Binder design against a DUF370 domain-containing protein

The target is a DUF370 domain-containing protein from Bacillota.

Target sequence: MYLHLGQDTVIQTKDIIGIFDLENSTISKYTREYLAKAEKEGKVVNVSMEMPKSFVLCCDRAEQITVYISQISSTTLLKRSRFMENLSNV

Starting binder sequence: DPPEREEAVKIFAETEEEMIRKIKRLAPVIGSQNSIAEGEFNGERMEVRFDAKRAVATVRVNGREFRITYPPR

Backbone model:
Amino acid sequence: MYLHLGQDTVIQTKDIIGIFDLENSTISKYTREYLAKAEKEGKVVNVSMEMPKSFVLCCDRAEQITVYISQISSTTLLKRSRFMENLSNV
Amino acid sequence: DPPEREEAVKIFAETEEEMIRKIKRLAPVIGSQNSIAEGEFNGERMEVRFDAKRAVATVRVNGREFRITYPPR
């Protein structure tokens, strides 16, 4: 099952660890430090050039971390992931 | 706790094993004292409170509460 993060970026929902509201989560210095480290390590993917609203933390089966920064709100992304899951039950 | 909990983190899990795994991976991202994550556990509303000093996450679902210990930072 896949989740569209904007532009041409599509990820597997099974790899999603968490979906964060960017503005509220970055109030925490620990979150800012985590994102800065991920950027230095080349793990950050900016999905679009538009104003970022969310980031999605992903971990694949090989324990490789990727952080997607998206212009789509965390609330919308969560609703999309629930909708796709419900379709599989139909 | 001061931050807007609804806006900070959204967690989605259907099993306790999946929830525990995701919470353990979220801890270093959040890392702060008294942080709260929110989401769904098997379709039900879930709240997770992180205590960074004790390295414990407290999960509340439908009036039930349990604790998850994770590696300290």

All structures and binding outcomes described here are computed, and none has been measured experimentally.

Round 1. The starting binder, our first template, receives R25K in helix 1 and G31V in the following loop. Predicted binding is reduced. Binder Arg25 rests against target Cys59 and forms a salt bridge with Glu63, while binder Gly31 grazes target Tyr30. The variant cannot be placed reliably. Lysine keeps the charge but has less reach, and valine restricts a loop more than glycine does, so either edit could be responsible.

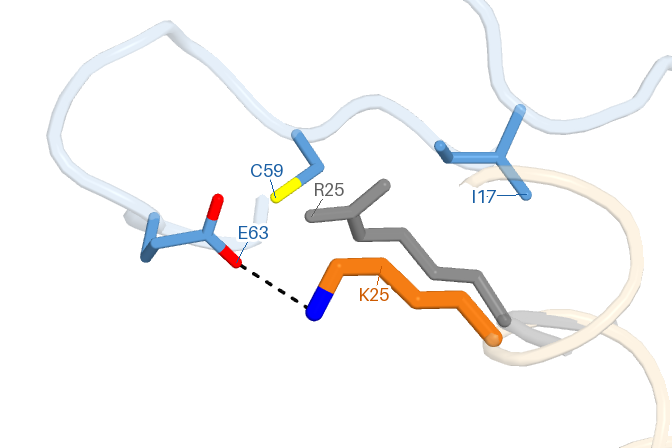
R25K beside target Ile17, Cys59 and Glu63, with the old side chain in gray, the new one in orange and target residues in blue. Each close-up shows one of several predicted models, with close polar atoms joined by dashes; some don't hold up in repeat predictions, and the text doesn't count them.

Round 2. V9T, in strand 1, gives a poorer predicted binder. Binder Val9 lies against target Phe20, and with threonine no dependable binding mode emerges. The two side chains have nearly the same shape, but threonine replaces a methyl with a hydroxyl, which suggests that this site prefers a nonpolar surface.

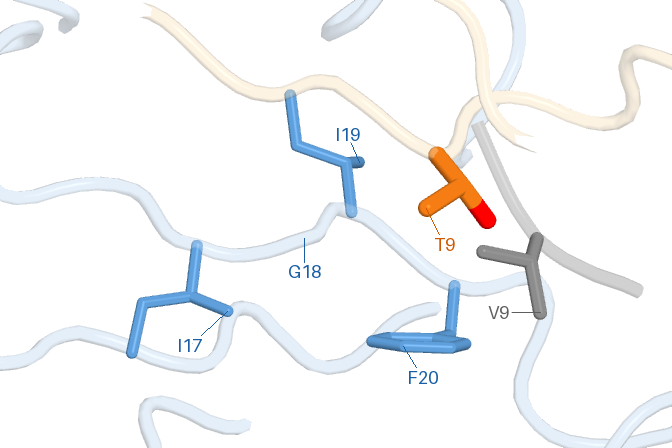
V9T with target Ile17, Gly18, Ile19 and Phe20.

Round 3. V9S in strand 1 is paired with I30E in helix 1, and predicted affinity decreases sharply. In the template, Val9 meets target Phe20 and the backbone of Ile30 hydrogen-bonds to target Ser28. The new contacts are uncertain. Serine probably gives up hydrophobic packing, while glutamate may bring a charge into an unsuitable setting.

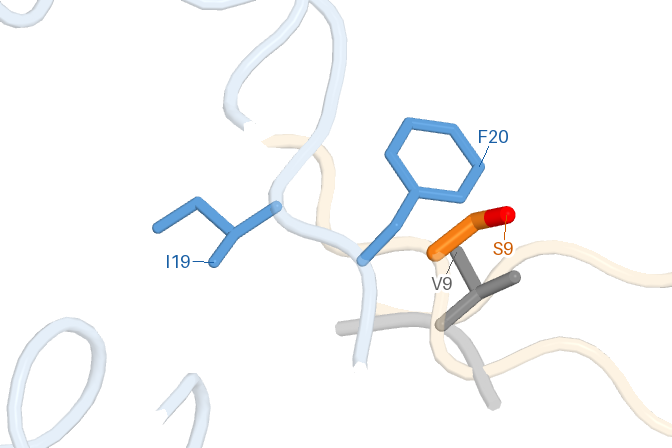
V9S near target Ile19 and Phe20.

Round 4. L26W in helix 1, together with E40Q in strand 2, is computed to be unfavorable. Binder Leu26 nestles against target Ile17 and Phe20, and binder Glu40 forms a salt bridge with target Arg82. The variant has no trustworthy placement. Tryptophan may be too bulky for the leucine site, and glutamine lacks the charge for a salt bridge.

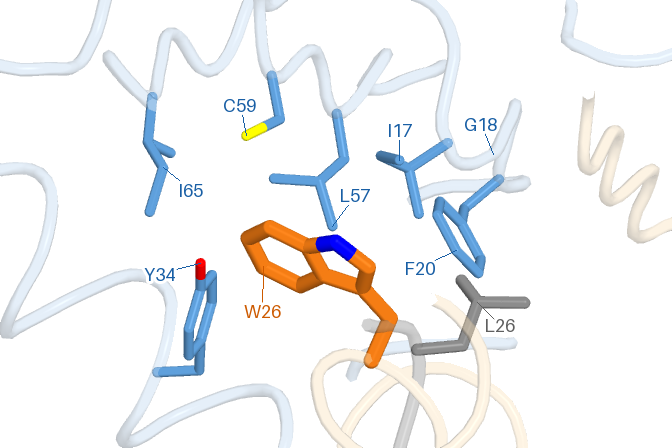
L26W among target residues including Ile17, Phe20, Tyr34 and Leu57.

Round 5. With V9W in strand 1 and R25F in helix 1, the design is predicted to bind worse. Binder Val9 contacts target Phe20, and binder Arg25 contacts target Cys59 and Glu63, but where the new rings sit is unresolved. Phenylalanine cannot supply the charge that pairs with Glu63, and tryptophan may crowd the strand.

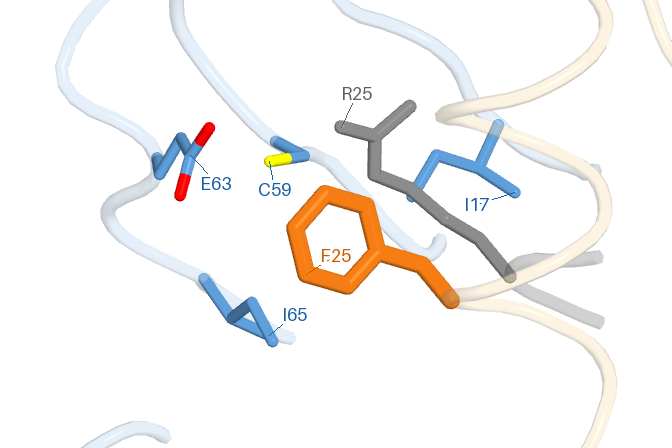
R25F with target Ile17, Cys59, Glu63 and Ile65.

Round 6. The edit is E38V, in strand 2, and predicted binding is improved. Neither glutamate nor valine makes a consistent target contact here, although binder Gln33 gains a hydrogen bond to target Ser28. Valine suits β-strands and may steady the binder's fold, but the contacts offer no direct explanation. E38V enters the template.

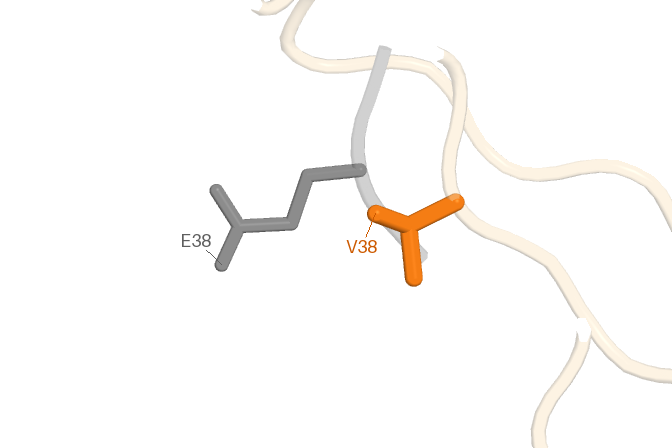
E38V, with no target residue close enough to be drawn.

Round 7. I11F and F12R change neighbors in strand 1, and predicted affinity increases. Binder Ile11 only brushes target Ile17, and Phe11 similarly brushes Ile17 and Gly18. Binder Phe12, which in this template just reaches target Glu85, becomes an arginine that forms a salt bridge with it. Binder Ala8 and Lys10 regain the starting design's backbone hydrogen bonds to target Asp21 and Ile19, and binder Glu40 no longer sits near the like charge of target Glu85. Better charge matching and strand pairing are plausible causes, though neither edit can take sole credit. Both are carried forward.

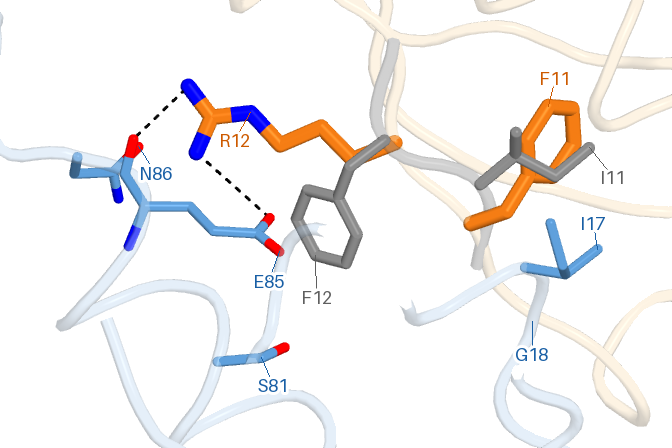
I11F and F12R with target Ile17, Gly18, Ser81, Glu85 and Asn86.

Round 8. A8E, in the loop before strand 1, and I30R, in helix 1, give a much poorer predicted binder. Binder Ala8 shares a backbone hydrogen bond with target Asp21, and binder Ile30 lightly contacts target Phe20 and Thr31. No reliable complex is obtained for the variant. Glutamate may be repelled by Asp21, and position 30 may tolerate charge of either sign poorly, although neither charge is tested alone.

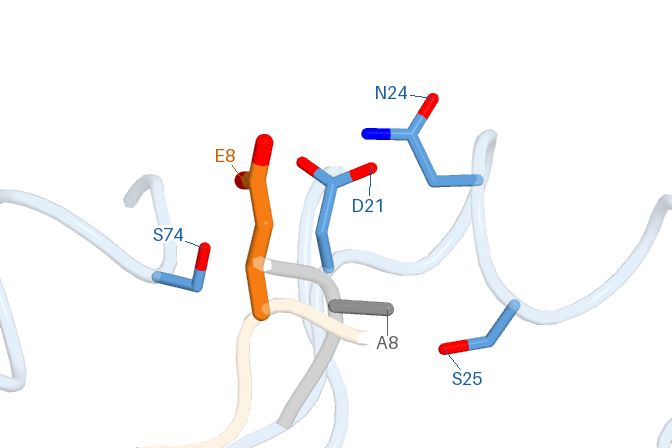
A8E laid onto the template's pose, near target Asp21, Asn24, Ser25 and Ser74.

Round 9. F11Y in strand 1 comes with L26Q in helix 1. Predicted binding is greatly reduced. Binder Phe11 skims target Ile17 and Gly18, whereas binder Leu26 sits firmly against Ile17 and Phe20. The variant's contacts cannot be assigned. A polar amide on that hydrophobic patch is a likely cost, though the added tyrosine hydroxyl may also matter.

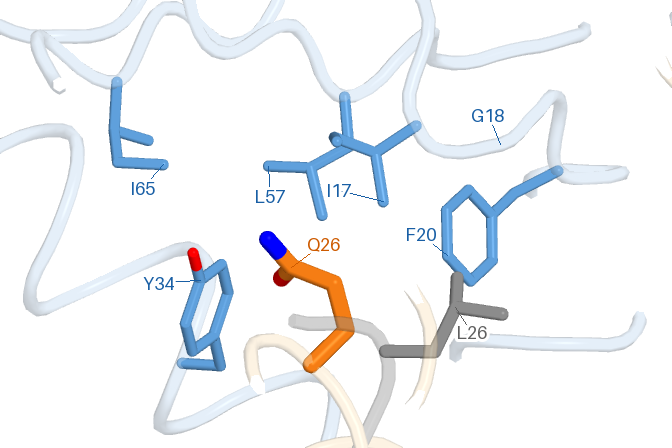
L26Q laid onto the template's pose, among target residues including Ile17, Phe20, Tyr34 and Leu57.

Round 10. K22V and V29Y, both in helix 1, are computed to be strongly unfavorable as a pair. Binder Lys22 hydrogen-bonds to the backbone of target Ile16 and leans on Ile17. Binder Val29 fits among target Phe20, Tyr34 and Phe55, with its backbone bonded to Thr31. The edited binder finds no convincing position. Valine cannot make lysine's side-chain hydrogen bond, and tyrosine probably overfills the aromatic pocket.

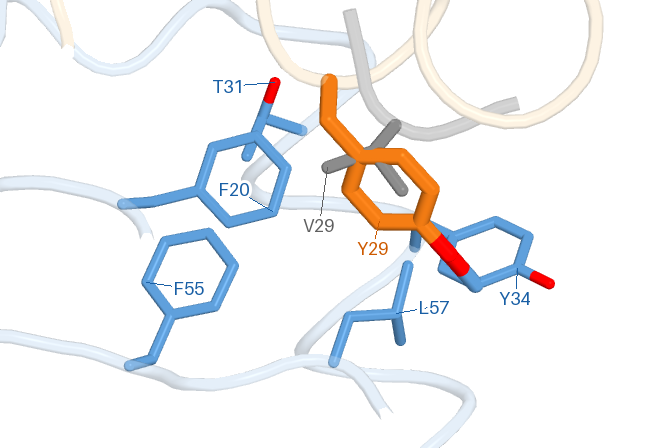
V29Y with target Phe20, Thr31, Tyr34, Phe55 and Leu57.

Round 11. V9K is made alone in strand 1, and predicted affinity decreases. Binder Lys9 still lies against target Phe20, as valine does, so the contacts do not explain the loss. Presumably a flexible, charged chain is an imperfect substitute for a compact hydrophobic residue that favors strands.

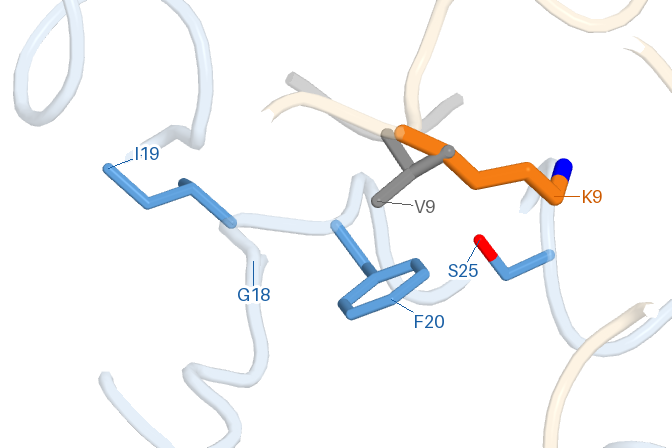
V9K beside target Gly18, Ile19, Phe20 and Ser25.

Round 12. With A8L in the loop and F11R in strand 1, the design is predicted to bind far worse. The template has a backbone bond from Ala8 to target Asp21 and glancing contacts from Phe11 to target Ile17 and Gly18. The variant's arrangement is uncertain. Extra bulk at one end of this segment, or a charge near Ile17 at the other, could disturb the strand pairing.

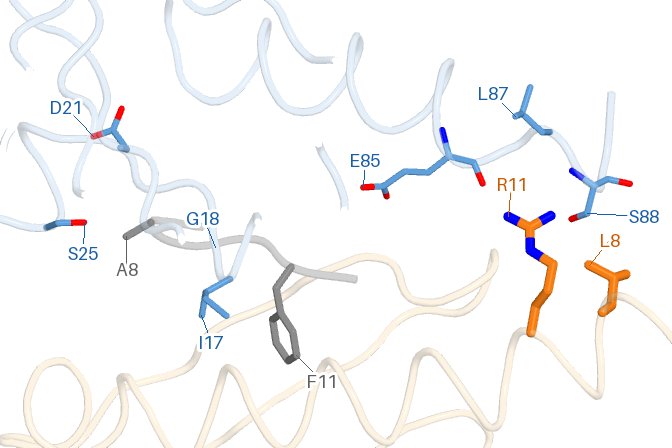
A8L and F11R laid onto the template's pose, with target residues including Ile17, Gly18, Asp21, Ser25 and Glu85.

Round 13. V9T and R12F are combined in strand 1, and predicted binding is reduced. Binder Thr9 keeps valine's contact with target Phe20. Binder position 12 trades its salt bridge to target Glu85 for packing against Leu78 and Arg82. Losing the charge pair may hurt, but V9T alone is unfavorable in round 2, so the effect of R12F remains open.

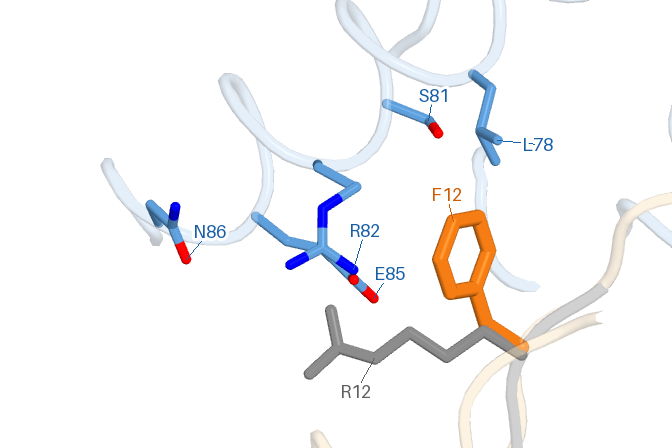
R12F with target Leu78, Ser81, Arg82, Glu85 and Asn86.

Round 14. Q33E in a loop and G39A in strand 2 yield a better predicted binder. Binder Gln33 hydrogen-bonds to target Ser28, whereas Glu33 has no lasting partner. Binder Ala39 just reaches target Phe83 and Met84, where glycine has no regular contact. Elsewhere in the binder, Ala8 gains packing against target Ser25 and Lys10 against target Phe83, and Arg12 gains a hydrogen bond to the backbone of target Arg82. Binder Ser32 loses its contact with target Tyr30. Alanine may stiffen the strand and help seat the target's C-terminal segment, but the edits are not tested separately. Both join the template.

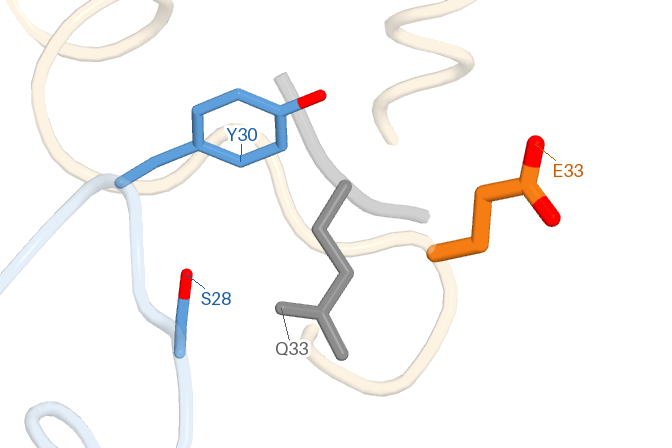
Q33E near target Ser28 and Tyr30.

Round 15. V9K in strand 1 is paired with P28D in helix 1. Predicted affinity decreases steeply. Binder Val9 now contacts target Gly18 and Phe20, and lysine retains only Phe20. Binder Asp28 presses against target Tyr34, where proline only grazes Tyr30 and Tyr34. Binder Phe11 gains packing with target Ile17, and binder Lys22 a bond to the backbone of target Lys14. However, binder Ala8 and Lys10 lose their backbone bonds to target Asp21 and Ile19, and Ala8 leaves target Ser25. The new contacts apparently cannot make up for the lost strand pairing.

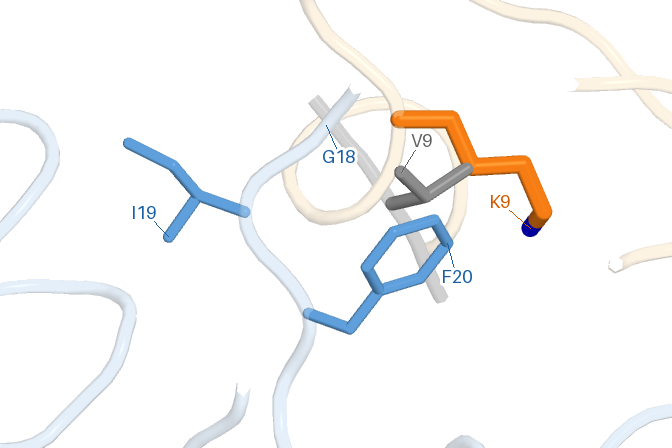
V9K with target Gly18, Ile19 and Phe20.

Round 16. V9K alone, on the current template, is computed to be strongly unfavorable. Binder Val9 fits against target Gly18 and Phe20, while the lysine variant cannot be positioned with confidence. This strand edit is therefore enough for a large loss without P28D. The penalty exceeds that in round 11, perhaps because this template fits more closely around valine.

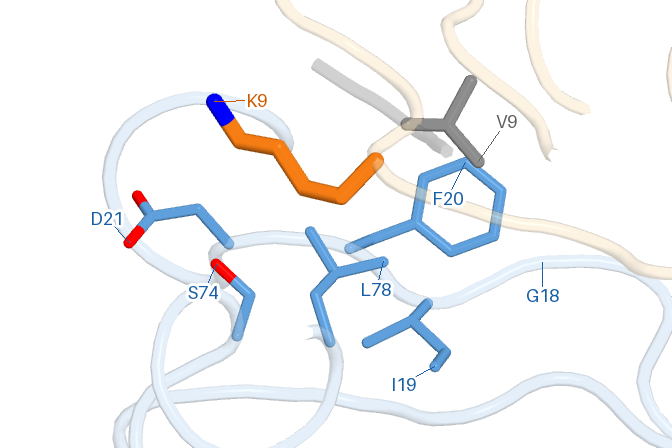
V9K among target Gly18, Ile19, Phe20, Asp21, Ser74 and Leu78.

Round 17. K10F in strand 1 and V38E in strand 2 produce a far poorer predicted binder. Binder Lys10 pairs its backbone with target Ile19 and lies along Leu78 and Phe83, whereas Phe10 merely brushes Ile17. Binder Val38 by now contacts target Met84, and glutamate loses that contact. The whole binder shifts, and its Val9 leaves target Gly18. Binder Arg12 exchanges bonds to the backbone of target Ser81 and Arg82 for a salt bridge with Glu85, whose negative charge is again near binder Glu40. Either edit could plausibly unseat the target's C-terminal segment.

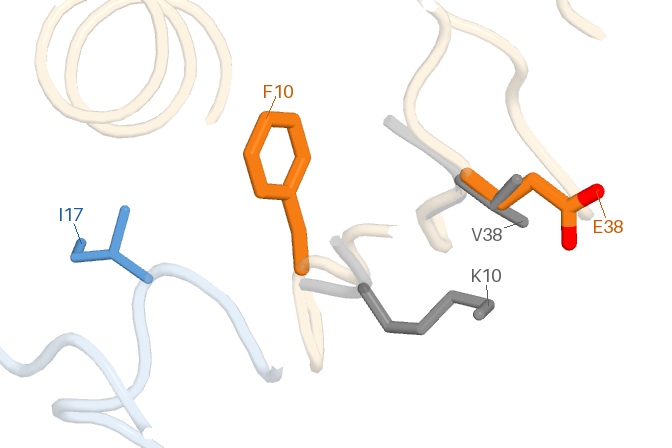
K10F and V38E with target Ile17, the old binder laid onto the new pose.

Round 18. The edits are E4P in the N-terminal loop and K24R in helix 1, and predicted binding is greatly reduced. Neither position holds a target contact before or after, and the only loss is the packing of binder Ala8 against target Ser25. Proline might reshape the loop, but the contacts do not account for so large an effect.

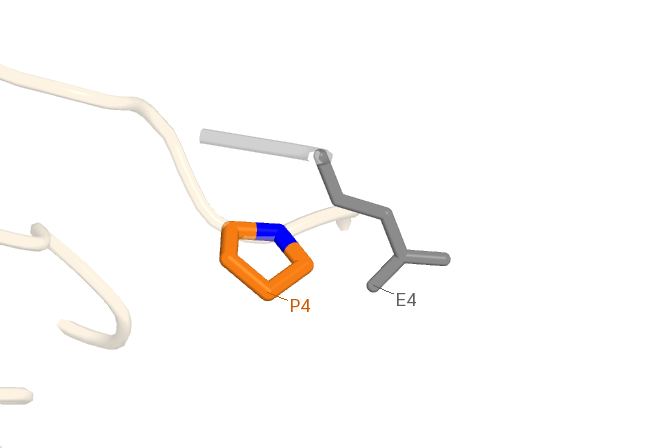
E4P, with the old binder laid onto the new pose and no target residue close enough to be drawn.

The best design overall is the template from round 14. It carries I11F, F12R, Q33E, E38V and G39A, has a confidently modelled interface, and is predicted to bind far better than the starting binder.

Final binder sequence: DPPEREEAVKFRAETEEEMIRKIKRLAPVIGSENSIAVAEFNGERMEVRFDAKRAVATVRVNGREFRITYPPR

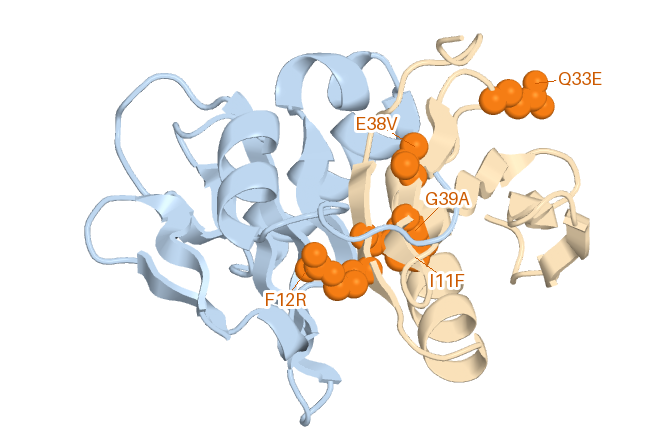
The whole final complex, with the target in pale blue, the binder in pale orange and side chains that differ from the start as orange spheres.

Against this target, the predictions favor a binder that pairs its backbone, at positions 8 and 10, with target Asp21 and Ile19. Between them, binder position 9 calls for a compact nonpolar side chain against target Gly18 and Phe20. This is the best-supported preference, since both threonine and lysine reduce predicted binding as single edits. Evidence from paired edits also favors keeping the small Ala8 and the long Lys10.

In binder helix 1, the predictions favor moderately sized aliphatic residues: Leu26 against target Ile17 and Phe20, Val29 among target Phe20, Tyr34 and Phe55, and Ile30 alongside. Long basic side chains complete this face, with binder Lys22 reaching the backbone of target Ile16 and binder Arg25 pairing with target Glu63. These preferences also rest on paired edits.

At the target's C-terminal segment, the favored design offers Arg12 to the backbone of target Ser81 and Arg82, a hydrophobic Val38 to target Met84, and Glu40 to target Phe83 and Met84. The predictions argue against polar or charged residues at binder positions 9, 26 and 30, large aromatics at 9, 26 and 29, glutamate at 38, and changes that sacrifice the backbone pairing.